The target is ribose 5-phosphate isomerase B from Alphaproteobacteria.

Target sequence: MTASNRIVLSSDHAAIQLRQAIATHIAAHGWVVVDIGPTTPESTHYPQHGEVAARLVASGDCRLGIILCGTGQGIMMAANKVKGIRCGVCADTFSARMIRQHNDANMLSLGARVVGEGLALDIVDAFLTARFEGGRHATRVEMIEALEG

Starting binder sequence: QESVESLAYYALRMFIREAVESGDSTFIAMGYEAVKSMYAKAGVSESKAKKDFEIWARALWKKFEKEKRARQ

All structures and effects described here come from a prediction model rather than measurement, so real binding may differ.

## Mutant 1

The starting binder is the first baseline. Its E18 forms a salt bridge with target R55 but lies near the like-charged E51, and its S37 rests against target T39. What does E18P+S37N do?

Result: Predicted binding is essentially unchanged, and the baseline stays. N37 adds a hydrogen bond to the backbone of target D35, but P18 only grazes target E51, and binder M14 loses target V52. Gains and losses may cancel.

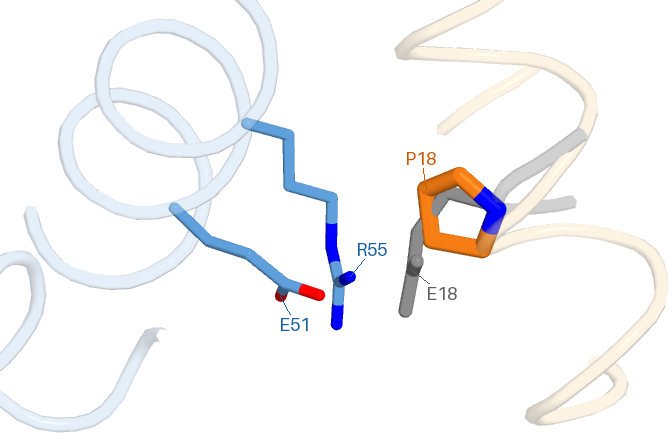
E18P, with the old side chain in gray, the new one in orange, and target E51 and R55 in blue. Each close-up shows one of several predicted models, with close polar atoms joined by dashes; the text follows the consensus of the predictions, so the two can differ.

## Mutant 2

In binder helix 2, M30 lies against target Q48 and H49, and A34 against target I36. How does M30T+A34Y fare?

Result: This mutant is expected to be a weaker binder and is set aside. It cannot be placed reliably on the target, so contacts offer no explanation.

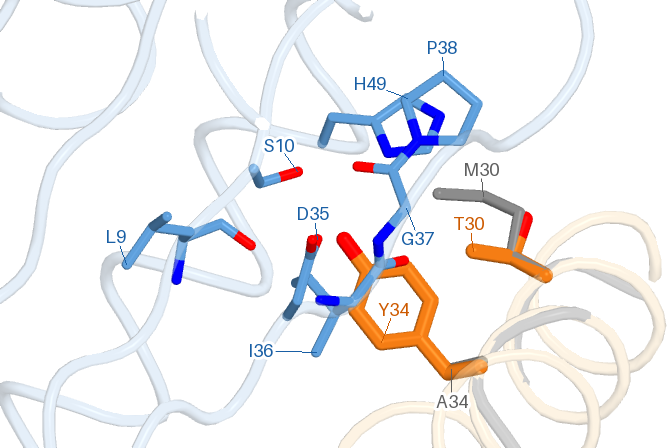
M30T+A34Y overlaid on the baseline pose, with target residues including I36 and H49.

## Mutant 3

Also in helix 2, F27 contacts target Q48 and V52, while S37 meets target T39. What follows from F27Y+S37N?

Result: The pair is predicted to improve binding greatly and enters the baseline. Y27 keeps the ring's contacts and adds a hydrogen bond to target E51, while N37 stays against target T39. The added hydroxyl plausibly helps, though neither edit is tested alone.

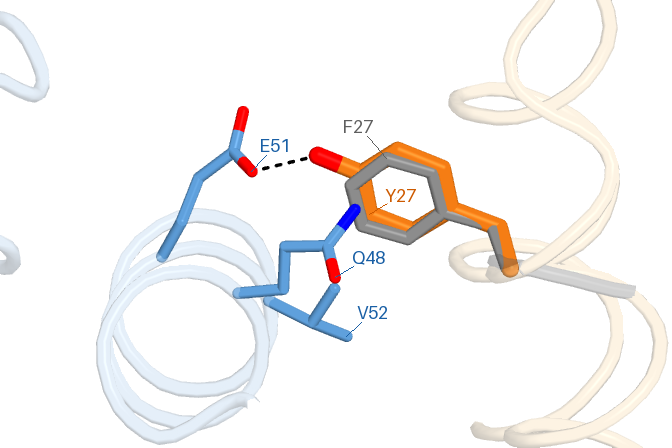
F27Y with target Q48, E51 and V52.

## Mutant 4

Binder E18, in helix 1, still pairs with target R55 close to the acidic E51. What happens with E18I?

Result: A much stronger binder is expected, and E18I is carried forward. I18 nestles against target E51, V52 and R55, although binder M14 loses V52. Nonpolar packing and relief of repulsion probably outweigh the lost salt bridge. Proline also removes the charge in mutant 1, but makes little contact and can distort helices.

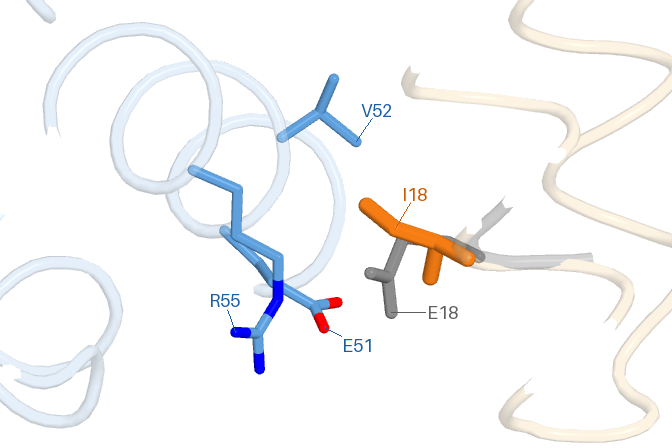
E18I with target E51, V52 and R55.

## Mutant 5

M14, in binder helix 1, leans on target R55 and L56. How does M14E compare with the baseline?

Result: The edit is predicted to impair binding and is dropped. E14 keeps target L56 but no longer packs against R55, and its charge sits near target D61, which likely repels it.

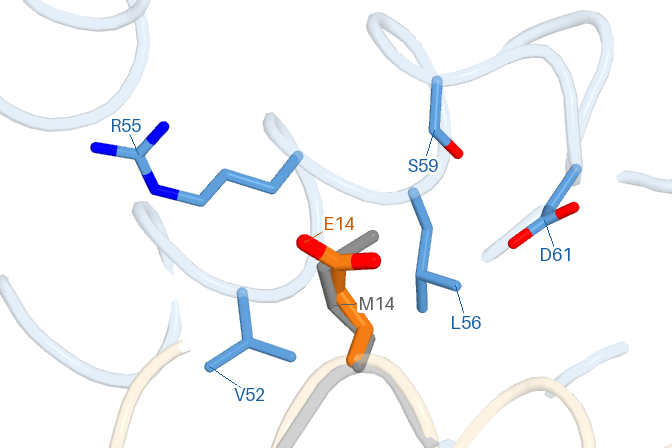
M14E with target residues including R55, L56 and D61.

## Mutant 6

In binder helix 2, N37 touches target T39 and now hydrogen-bonds to the target's D35 backbone, while K41 grazes target A23. What does N37G+K41M change?

Result: Expected binding stays level, and neither edit is kept. G37 only brushes target T39 and M41 finds no lasting partner, suggesting that the old contacts contribute little.

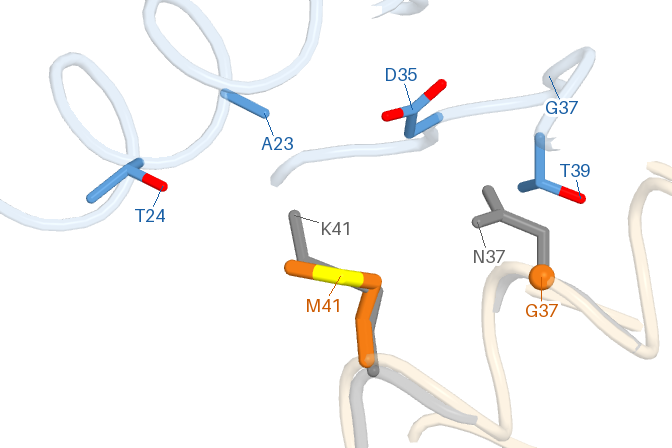
N37G+K41M with target residues including A23, D35 and T39.

## Mutant 7

F15, in binder helix 1, sits against target I36 and V52, while K41 skims target A23. What is the effect of F15W+K41S?

Result: The pair is predicted to impair binding severely, so the baseline holds. No reliable bound arrangement emerges. Tryptophan may be too bulky here, but the two edits are not separated.

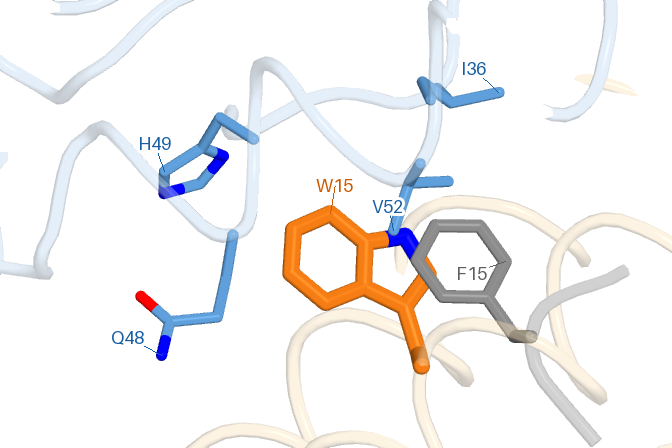
F15W with target I36, Q48, H49 and V52.

## Mutant 8

Y10, in binder helix 1, makes only glancing contact with target R6 and L56. How does Y10I fare?

Result: Y10I is predicted to improve binding and joins the baseline. I10 settles against target R6 and D61, so the compact, branched side chain probably fits here better than the ring.

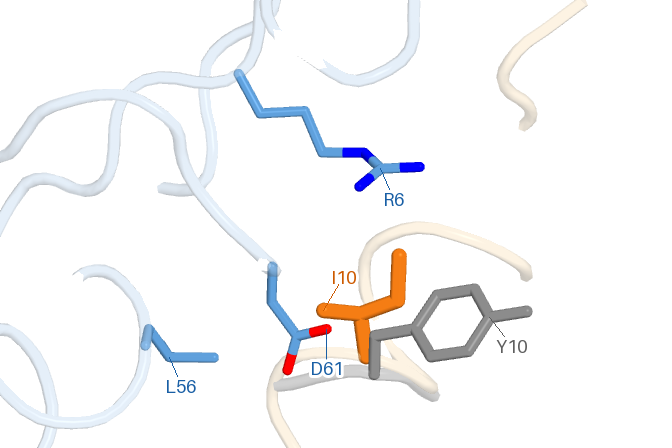
Y10I with target R6, L56 and D61.

## Mutant 9

Binder loop residue E2 forms a salt bridge with target R6. Binder Y27 contacts target Q48 and V52 and hydrogen-bonds to E51. What does E2W+Y27S do?

Result: This mutant is expected to be a far weaker binder and is discarded. W2 rests on target V32 instead of R6, and S27 makes no stable contact, though binder T26 now reaches target Q48. Losing the salt bridge, the ring or both could be responsible.

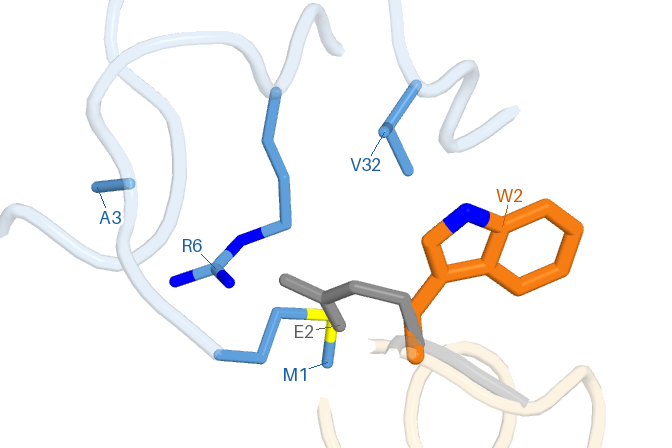
E2W with target residues including R6 and V32.

## Mutant 10

Binder I18 lies against target E51, V52 and R55. Does I18L make a difference?

Result: Little change in binding is predicted, so I18 stays. Leucine reaches the same target residues, suggesting that nonpolar bulk matters more than where the side chain branches.

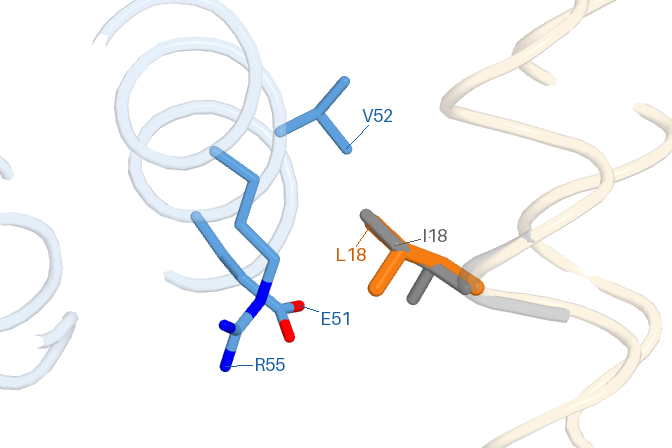
I18L with target E51, V52 and R55.

## Mutant 11

Neither Q1, at the binder's N-terminus, nor R58, in its helix 3, consistently touches the target. What comes of Q1G+R58K?

Result: The mutant is expected to bind much like the baseline, which is retained. G1 and K58 are equally unengaged, which probably explains the tie.

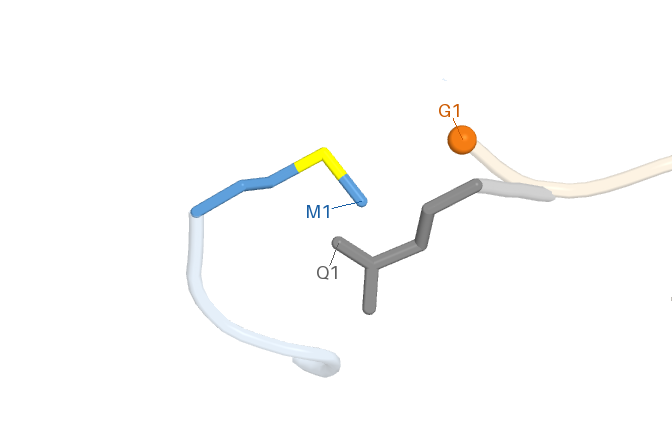
Q1G with target M1.

## Mutant 12

Binder K41 lightly brushes target A23 and T24. What does reversing its charge with K41E do?

Result: The edit is predicted to be neutral for binding and is not adopted. E41 has no persistent target partner, so charge seems unimportant at this spot.

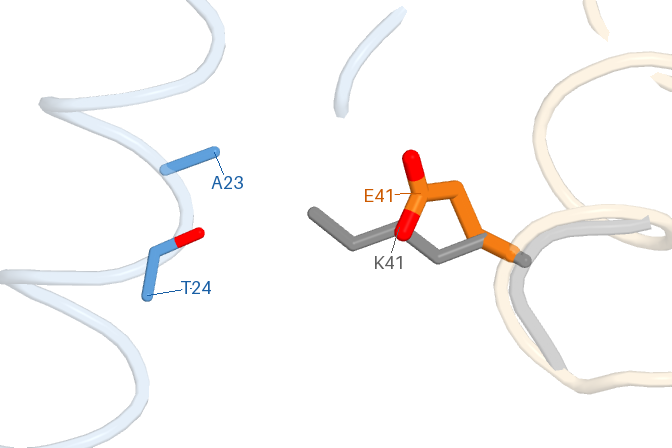
K41E with target A23 and T24.

## Mutant 13

Binder Q1 has no regular contact, while E2 packs and pairs its charge with target R6. How does Q1M+E2Q compare?

Result: Comparable binding is expected, and the baseline stands. Binder M1 stays free, while Q2 hydrogen-bonds to target R6 and lies against R6 and V32. These contacts may make up for the salt bridge.

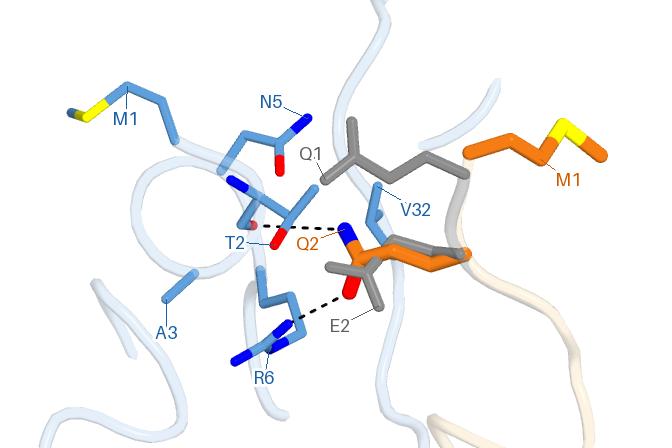
Q1M+E2Q with target residues including R6 and V32.

## Mutant 14

Binder Q1 is polar and lacks a settled partner on the target. What about the nonpolar edit Q1L?

Result: Predicted binding hardly moves, so Q1 remains. L1 also fails to engage the target, apparently leaving its hydrophobic surface unused.

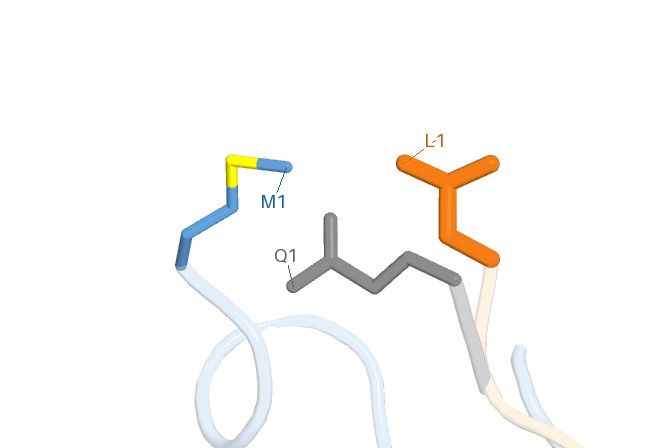
Q1L with target M1.

## Mutant 15

The ring of binder F15 covers target I36 and V52. What happens with F15D?

Result: A much weaker binder is expected, and the edit is rejected. D15 holds no contact with the target, and the binder sits differently. A short, charged side chain likely cannot replace the ring on this hydrophobic patch.

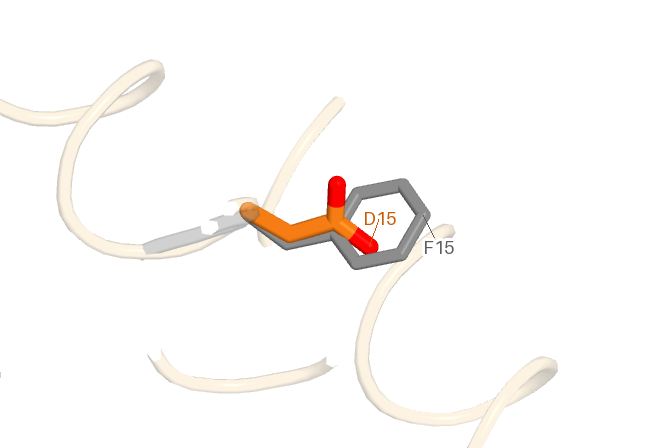
F15D, with the baseline binder overlaid on the mutant's pose.

## Mutant 16

Binder M30 spans target Q48 and H49. How does M30L fare?

Result: No appreciable change in binding is predicted, and M30 is kept. L30 touches only target Q48, and binder D24 loses its hydrogen bond to that residue. Both lost contacts appear dispensable here.

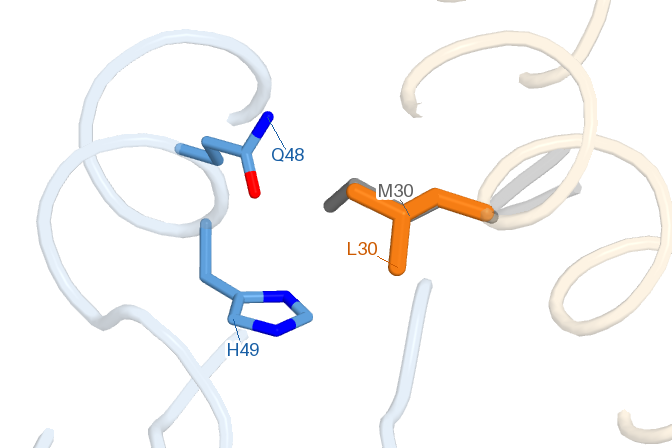
M30L with target Q48 and H49.

## Mutant 17

Binder F15 presses against target I36 and V52. What does an uncharged amide, F15N, do there?

Result: F15N is predicted to impair binding sharply and is not kept. The binder shifts position, and N15 has no lasting target contact. Since aspartate behaves similarly, lost hydrophobic packing is a likelier cause than charge alone.

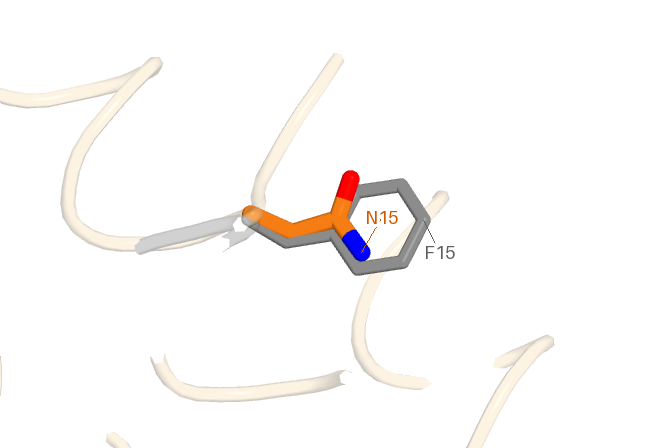
F15N, with the baseline binder overlaid on the mutant's pose.

## Mutant 18

Binder F15 meets target I36 and V52 with a rigid ring. What does the flexible side chain of F15M do?

Result: Binding is expected to be about the same, leaving the baseline in place. M15 keeps both contacts, suggesting that the patch needs a fitting hydrophobic group, aromatic or not.

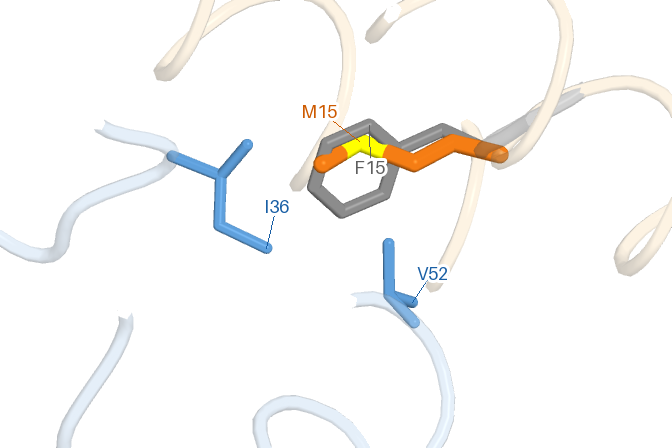
F15M with target I36 and V52.

## The overall best design

The best design carries Y10I+E18I+F27Y+S37N and is expected to be a far stronger binder than the start, with a confidently modelled interface.

Final binder sequence: QESVESLAYIALRMFIRIAVESGDSTYIAMGYEAVKNMYAKAGVSESKAKKDFEIWARALWKKFEKEKRARQ

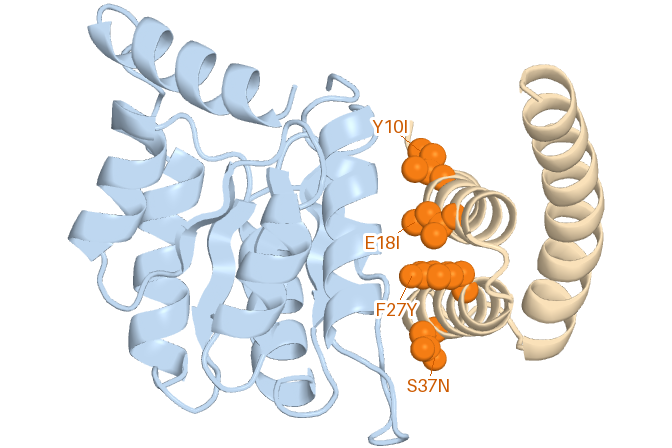
The final complex, with the target in pale blue, the binder in pale orange, and side chains that differ from the start as orange spheres.

## What this target wants

The predictions favor a nonpolar face on binder helix 1: isoleucine at 10 against target R6 and D61, methionine at 14 against target R55 and L56, phenylalanine or methionine at 15 over target I36 and V52, and isoleucine or leucine at 18 against target E51, V52 and R55. On helix 2 they favor tyrosine at 27, which both packs and hydrogen-bonds to target E51, though that evidence comes from paired edits. Binder positions 1, 37, 41 and 58 appear more forgiving.

The predictions argue against short polar residues at binder position 15, and against acidic residues at 14 or 18, near target D61 and E51. They also disfavor M30T+A34Y, F15W+K41S and E2W+Y27S, without establishing which edit in each pair is responsible.